Design notes on a three-helix minibinder for Mini-ribonuclease 3

The target was Mini-ribonuclease 3 from Lachnospiraceae, possibly one domain of the full protein. The binder was a 63-residue minibinder. Every pose and every effect on binding described here was computed by a structure prediction model; none was measured in a laboratory.

Target sequence: MSLRLPPKDWTQYPPLSLAWIGDTVYDLIVRSVLLRRGMTNPDRLHRKASGIVNARSQAALMGRIRERLTEEERAVYRRGRNAKPAHKAKNAEIVEYLEATGFECLIGYLYLTRQYERLMELVREQLEA

Starting binder sequence: MSEEFERRLEELFEELRKYLEPVEDLERIFYEWAKVAKSPEQEEIILSKLRKLIEGVKAAASQ

Computed backbone of the complex, before any changes:
């Protein structure tokens, strides 16, 4: 179980809440991989992780994985992309911001539904670099 | 790791566990990251990220 509260259909969760969860989950996955590769210098870790998890990089990854998504995964991504965000990232282009929000919503969904192998499958090539 | 920073992490994980279980993999990653933090600024980045996760799961739970 991903939450202590009774499970709900994922469409009942606000897409921005899923995106907030996905933002943190993805950041942690990236940092875990970098740490396991020996990147223990905190400034290098932060700079490298930030370069991987920024909106532009997330949008590019989303473009590479879009054709491999199931119909349900694509629906989750679209809900996140089409959500009206409370705030935009300063200096991010609107297209990249919306794509990144869709990506984070998808990651949050996969995490909360315990689809960890699928999550890693979708992001593996970005992390192998 | 300072005793104050560790105590703040523990407090936030207690809060997170009210809404999300299991959290052991996430907790392990946060502590691995915390072990390499060398400044209050780096410690705050970690705490800020954990607070954001808590806010996200609280918002998801309120629907």
């Amino acid at each position: 179980m991903s939450l202590r509260l009774p499970p709900k259909d994922w469409t009942q969760y606000p897409p921005l809440s899923l995106a907030w969860i996905g933002d943190t989950v993805y950041d942690l996955i990236v940092r875990s991989v970098l740490l396991r590769r020996g990147m223990t210098n905190p400034d290098r870790l932060h700079r490298k992780a930030s370069g991987i998890v920024n909106a532009r990089s997330q949008a590019a990854l989303m473009g590479r994985i879009r054709e491999r998504l199931t119909e349900e995964e694509r629906a989750v991504y679209r809900r996140g992309r089409n959500a009206k965000p409370a705030h935009k990232a300063k200096n991010a282009e609107i297209v990249e911001y919306l794509e990144a929000t869709g990506f984070e919503c998808l990651i949050g969904y996969l995490y909360l539904t315990r689809q960890y192998e699928r999550l890693m499958e979708l992001v593996r090539e970005q992390l192998e670099a | 790791m300072s005793e104050e920073f560790e105590r703040r992490l523990e407090e936030l994980f207690e809060e997170l566990r009210k809404y999300l279980e299991p959290v052991e993999d996430l907790e392990r990653i946060f502590y691995e990251w915390a072990k390499v933090a060398k400044s209050p600024e780096q410690e705050e980045i970690i705490l800020s990220k954990l607070r954001k996760l808590i806010e996200g799961v609280k918002a998801a739970a309120s629907q």

In the starting pose, the binder's second and third helices lay against helices of the target, while its first loop and its C-terminal end reached the target's N-terminal segment. On helix 2, the binder's Ile29, Phe30 and Trp33 met target Leu28, with Trp33 also covering target Arg31, and Val36 sat against target Leu35 and Thr40. On helix 3, Lys49 formed salt bridges with target Asp23 and Asp27, and Lys52 formed one with Asp23 while lying against target Trp20. Nearby, the binder's Leu53 and Val57 filled in around target Ile21. In the first loop, Leu20 touched target Leu3 and Glu21 paired with target Arg4. This was the first working design.

The first round made the swap W33L on helix 2. The model scored it far below the working design, which stayed as it was. Trp33 had lain across target Leu28 and Arg31; with leucine there, the model no longer settled on a placement it trusted. Leucine is greasy too, so the likely loss is the broad aromatic surface that had covered both residues.

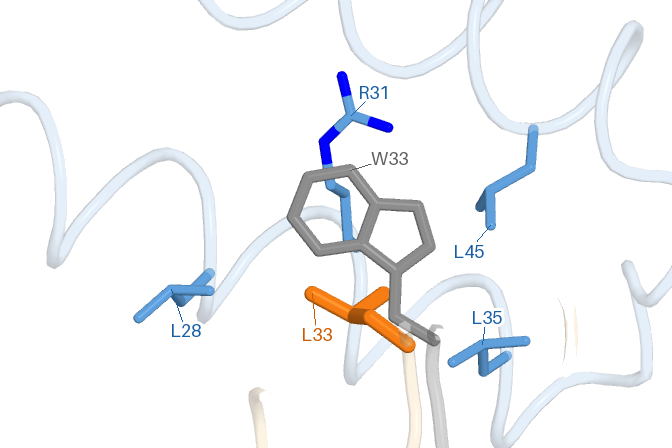
Close-up of W33L, with the old side chain in gray, the new one in orange, and target Leu28, Arg31, Leu35 and Leu45 in blue. Throughout, dashed lines are the polar contacts of just the one model drawn; the text goes by what most predictions agree on, which may be fewer bonds.

Next came K52R, on helix 3. The modelled interaction was essentially unchanged, and the swap was not kept. Lys52 had paired with target Asp23 and rested on target Trp20, and Arg52 did both as well. Keeping the positive charge probably explains the even result.

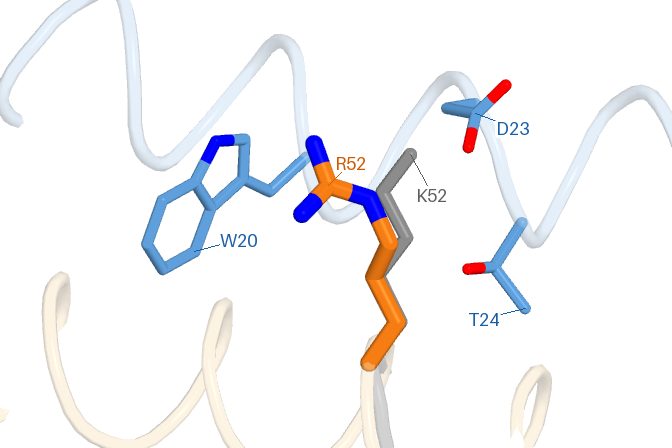
Close-up of K52R beside target Trp20, Asp23 and Thr24.

Two swaps were then made together, Y19D at the end of helix 1 and R28D on helix 2. The pair was less likely to bind, by the model, and was dropped. Position 19 only grazed target Leu3 and Arg4 before and after. Arg28 had sat near target Arg36, a like charge, and Asp28 held no steady contact, while the binder's Leu26 newly reached target Leu28. Nothing in these contacts accounts for the decline, and the two swaps were not separated.

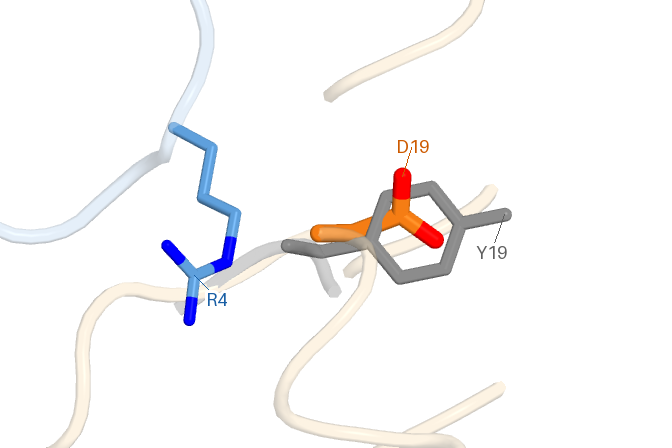
Close-up of Y19D near target Arg4.

The following round joined F30M on helix 2 to K52R on helix 3. This combination was predicted to weaken binding severely, and the working design did not change. Phe30 had rested on target Leu28 and Lys52 on target Trp20 and Asp23, but the model now gave no placement worth trusting. K52R alone had made almost no difference, so suspicion falls on F30M, or on the two together; F30M was not examined alone.

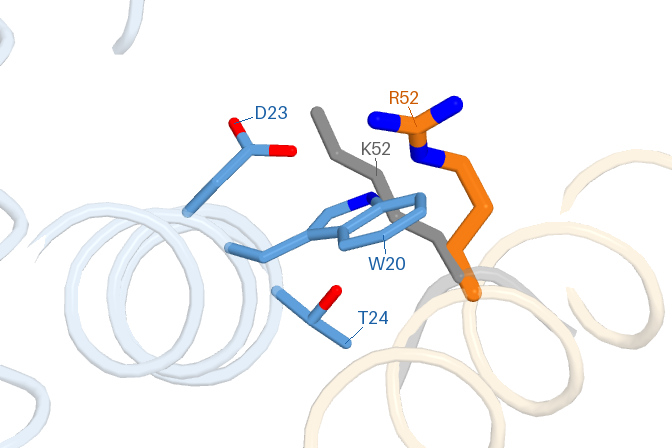
Close-up of K52R, from the round that also held F30M, with target Trp20, Asp23 and Thr24.

L20E in the first loop was paired with I29L on helix 2. The result was level with the working design, and neither swap was carried forward. Leu20 had touched target Leu3; Glu20 instead formed a salt bridge with target Arg4 and a backbone-to-backbone hydrogen bond with Leu3. Leu29 kept the contact with target Leu28 but lost the one with Ser32. The binder's Glu21 moved to pair with target Arg114, and Val36 let go of target Thr40. Gains and losses may simply have offset one another.

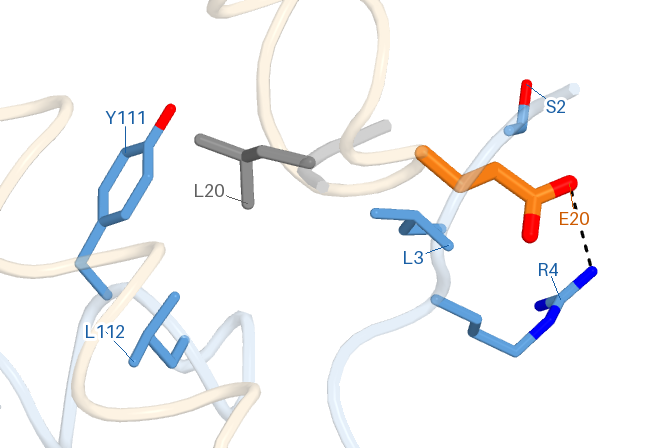
Close-up of L20E with target Ser2, Leu3, Arg4, Tyr111 and Leu112.

I45K, on helix 3, was the next swap. It scored about even with the working design and was left out. Ile45 had lain against target His46, and Lys45 did the same. The side chain's greasy character seems to matter little at this spot.

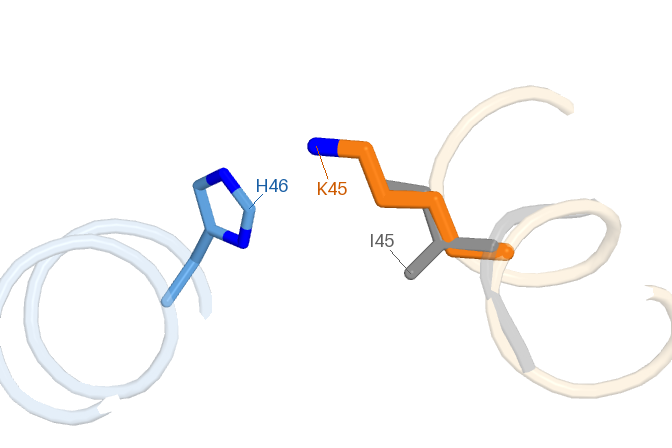
Close-up of I45K against target His46.

L20E then returned, this time alone. On its own it was predicted to destabilize the complex, so Leu20 stayed. The contact with target Leu3 was lost, and Glu20 only brushed target Leu5, without the salt bridge to Arg4 seen in the paired version. The binder's Tyr19 picked up Leu3, and Lys49 gained a hydrogen bond to target Thr24 through its backbone. A charged side chain without a partner is a plausible cause. Since the pair with I29L had come out level, I29L may have compensated.

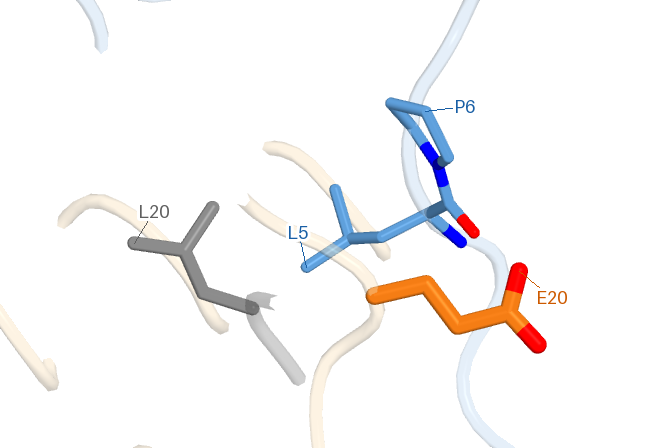
Close-up of L20E near target Leu5 and Pro6, with the old binder laid onto the new pose.

K52L put a neutral side chain at the helix 3 position where arginine had already been examined. The modelled interaction got weaker, and Lys52 was retained. The salt bridge to target Asp23 disappeared, Leu52 made only slight contact with target Trp20, Asp23 and Thr24, and the binder's Glu55 lost its hold on Trp20. Together with the even result for K52R, this suggests that positive charge is what counts here.

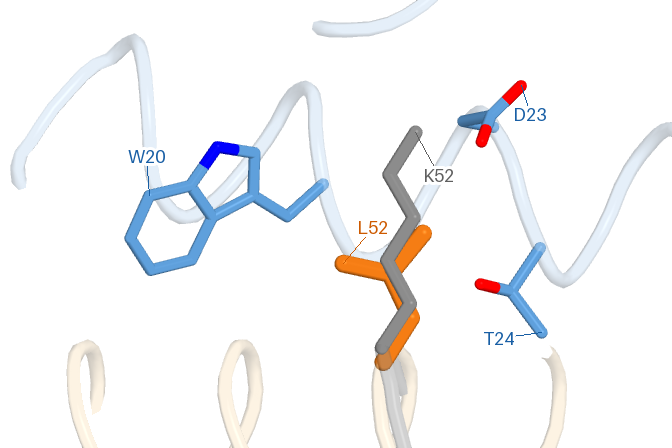
Close-up of K52L beside target Trp20, Asp23 and Thr24.

Two helix 3 swaps came together next, I45Y and A60I. The pair was more likely to bind, by the model, and became the new working design. Tyr45 stayed against target His46 and added a hydrogen bond to target Asp27. Ala60 had only grazed its surroundings, whereas Ile60 settled among target Pro6, Tyr13, Ser17 and Leu18. The larger greasy side chain probably suits that mostly nonpolar patch, but the two swaps were not tested apart, so the gain belongs to both.

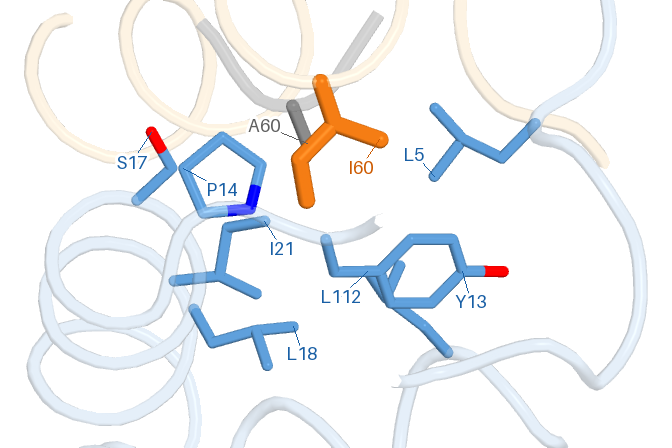
Close-up of A60I among target Leu5, Tyr13, Pro14, Ser17, Leu18, Ile21 and Leu112.

P22G changed the loop between helices 1 and 2. It scored far above the working design and was carried forward. Position 22 barely met target Tyr111 and Arg114 either way; the one added contact was from the binder's Leu26 to target Leu28. That is too little to explain so large a gain. Glycine is more flexible than proline, which may have let the loop settle better, though the contacts cannot confirm it.

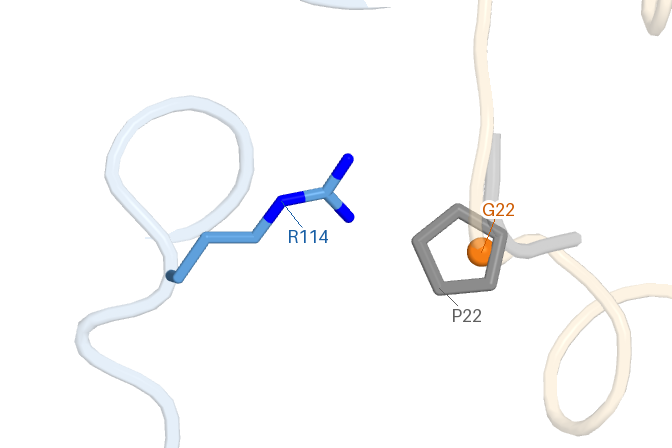
Close-up of P22G near target Arg114.

I29A trimmed a side chain on helix 2. The swap was predicted to strengthen binding, and it too joined the working design. Ile29 had touched target Leu28 and Ser32; Ala29 kept only Leu28, while the binder's Glu21 gained a salt bridge with target Arg4. Greasy contact with the polar Ser32 was perhaps worth little, which also fits the earlier level result with Leu29.

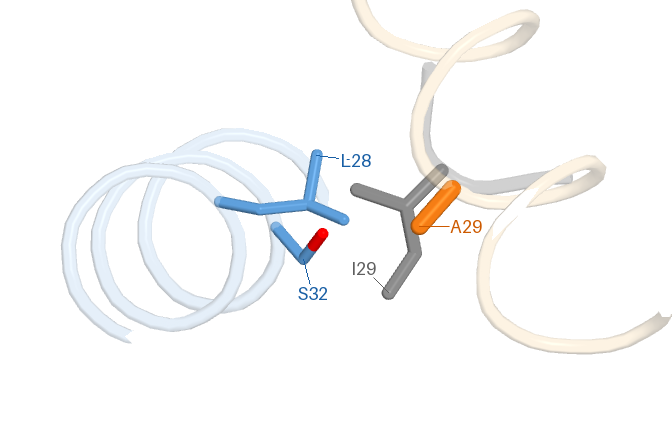
Close-up of I29A with target Leu28 and Ser32.

E32R, also on helix 2, followed. It made no real difference to the predicted binding and was not adopted. Glu32 had barely met target Leu35; Arg32 lay more firmly on it, but came close to target Arg36, and the binder's Leu26 lost target Tyr111. The added contact may have been cancelled by the nearby like charge.

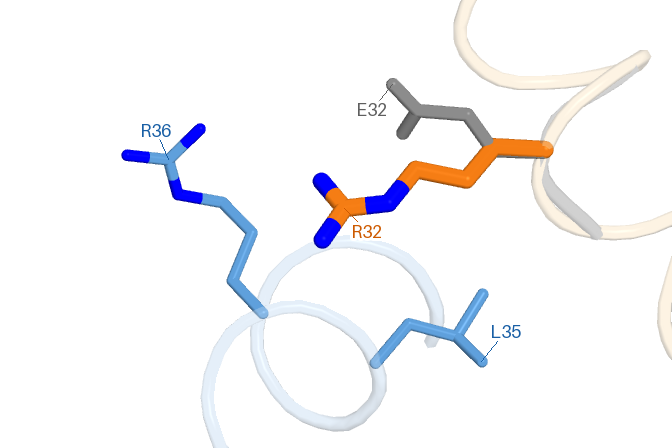
Close-up of E32R with target Leu35 and Arg36.

V23A in the first loop was combined with Q63F at the C-terminal end. The pair scored below the working design and was discarded. Residue 23 still only grazed target Tyr111, and residue 63 still rested on target Pro14. The losses were elsewhere: the binder's Leu20 left target Leu112, Glu21 no longer lay against Arg4, and Tyr45 lost its hydrogen bond to Asp27. Which swap was responsible cannot be told.

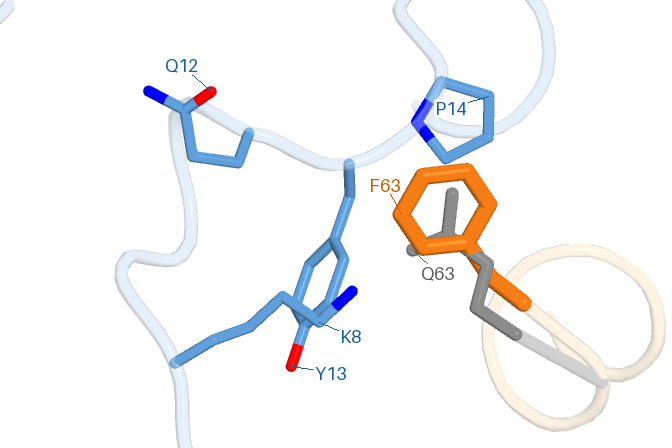
Close-up of Q63F with target Lys8, Gln12, Tyr13 and Pro14.

R17N was made near the end of helix 1. The model rated it level with the working design, and Arg17 remained. Arg17 had only brushed target Ser2, while Asn17 formed a hydrogen bond to target Arg4 through its backbone. That bond evidently added little to the prediction.

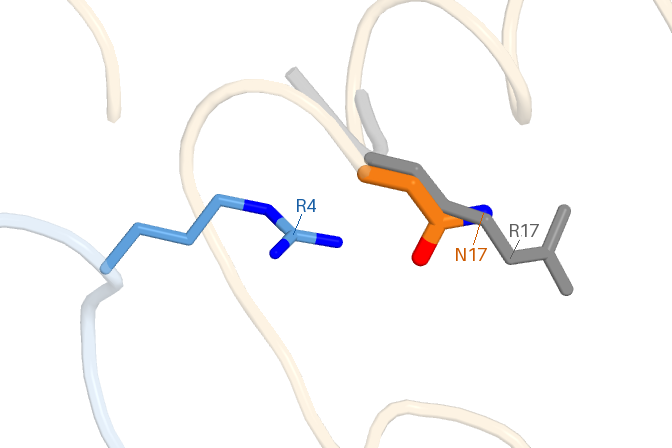
Close-up of R17N near target Arg4.

Y31F on helix 2 and V57I on helix 3 were introduced together. Predicted binding held steady, and neither was kept. Residue 31 had no steady contact with the target before or after. Ile57 stayed on target Ile21 and also reached Leu112, a small greasy addition that brought no visible benefit.

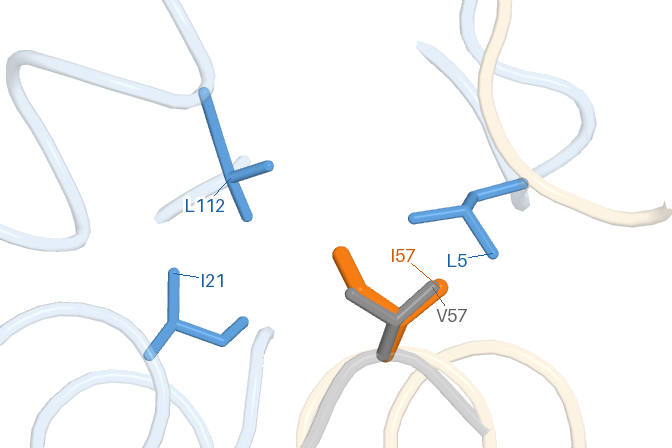
Close-up of V57I with target Leu5, Ile21 and Leu112.

E55D shortened an acidic side chain on helix 3. It neither helped nor hurt in the model, and Glu55 stayed. Both versions lay against target Trp20, and both carry the same charge, which fits the flat result.

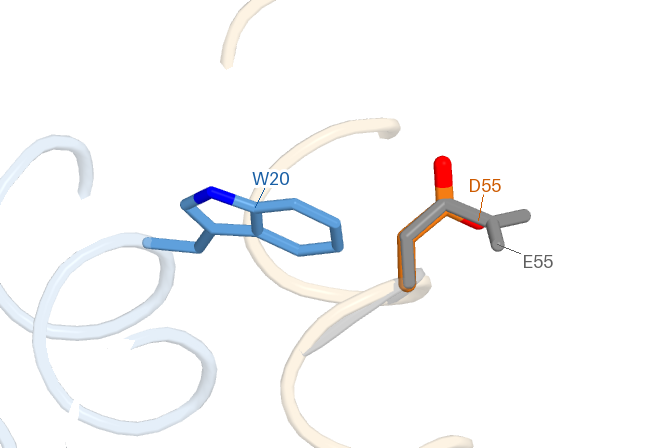
Close-up of E55D against target Trp20.

V36F enlarged a greasy side chain on helix 2. The prediction hardly moved, and the swap was set aside. Valine and phenylalanine both rested on target Leu35 and Thr40, so the extra bulk brought no new partner.

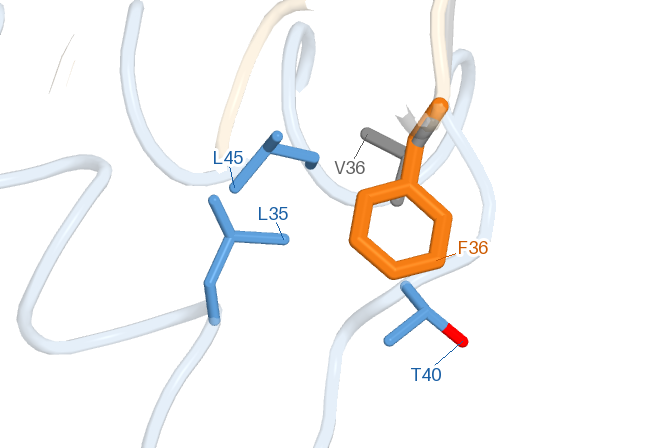
Close-up of V36F with target Leu35, Thr40 and Leu45.

K18S and E21R were made together beside the first loop. The pair came out even with the working design and was not carried forward. Lys18 had only grazed target Met1 and Leu3, and Ser18 held nothing steadily. Arg21 lost the salt bridge to target Arg4, as expected between like charges, but kept the backbone hydrogen bond to target Arg114. That salt bridge may therefore matter only modestly, unless K18S made up for its loss.

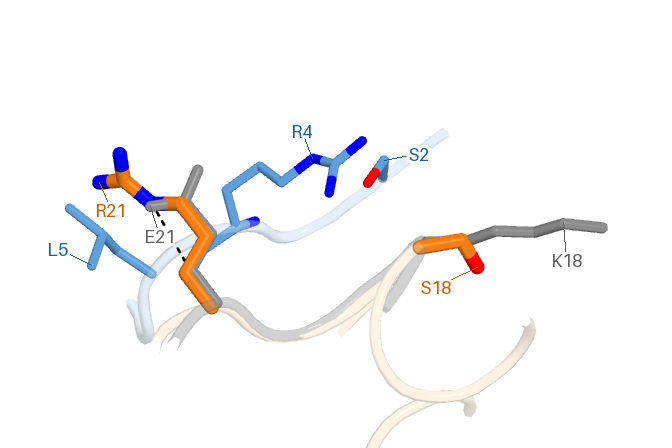
Close-up of E21R and K18S with target Ser2, Arg4 and Leu5.

The best design overall was the working design left by I29A, which carries I45Y, A60I, P22G and I29A. The model scored it far above the starting binder and was confident of its interface.

Final binder sequence: MSEEFERRLEELFEELRKYLEGVEDLERAFYEWAKVAKSPEQEEYILSKLRKLIEGVKAIASQ

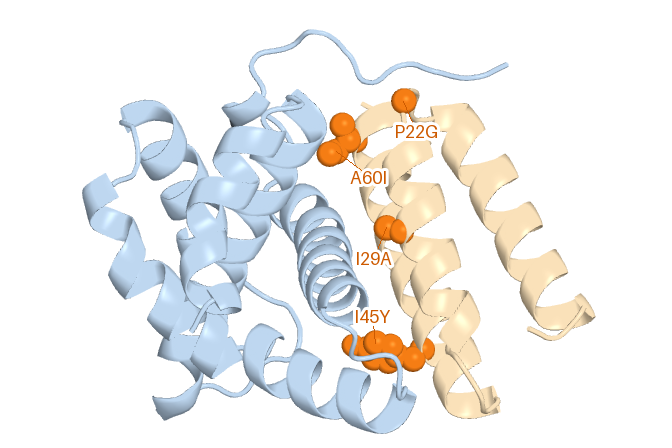
The whole final complex, with the target in pale blue, the binder in pale orange, and the side chains that differ from the start as orange spheres.

Taken together, the predictions favor a binder that lays two helices on this target and matches each patch in kind. Helix 3 should bring positive charge to target Asp23 and Asp27. At position 52 lysine or arginine served and leucine did not; Lys49, never varied, appears to do similar work. Farther along, a bulky greasy residue at 60 looks suited to the pocket around target Tyr13, Ser17 and Leu18, and tyrosine at 45 can reach Asp27, though those two were credited only as a pair. On helix 2, a broad aromatic at 33 is favored over leucine, and Phe30 is best left alone, with less certainty because F30M was never isolated. Position 29 favors a small side chain against Leu28. In the first loop, glycine at 22 was strongly favored over proline for reasons the contacts leave open, and glutamate at 20 is best avoided unless something else compensates. Positions 17, 32, 36 and 55 tolerated the swaps made there, so they offer room for change but little expected gain.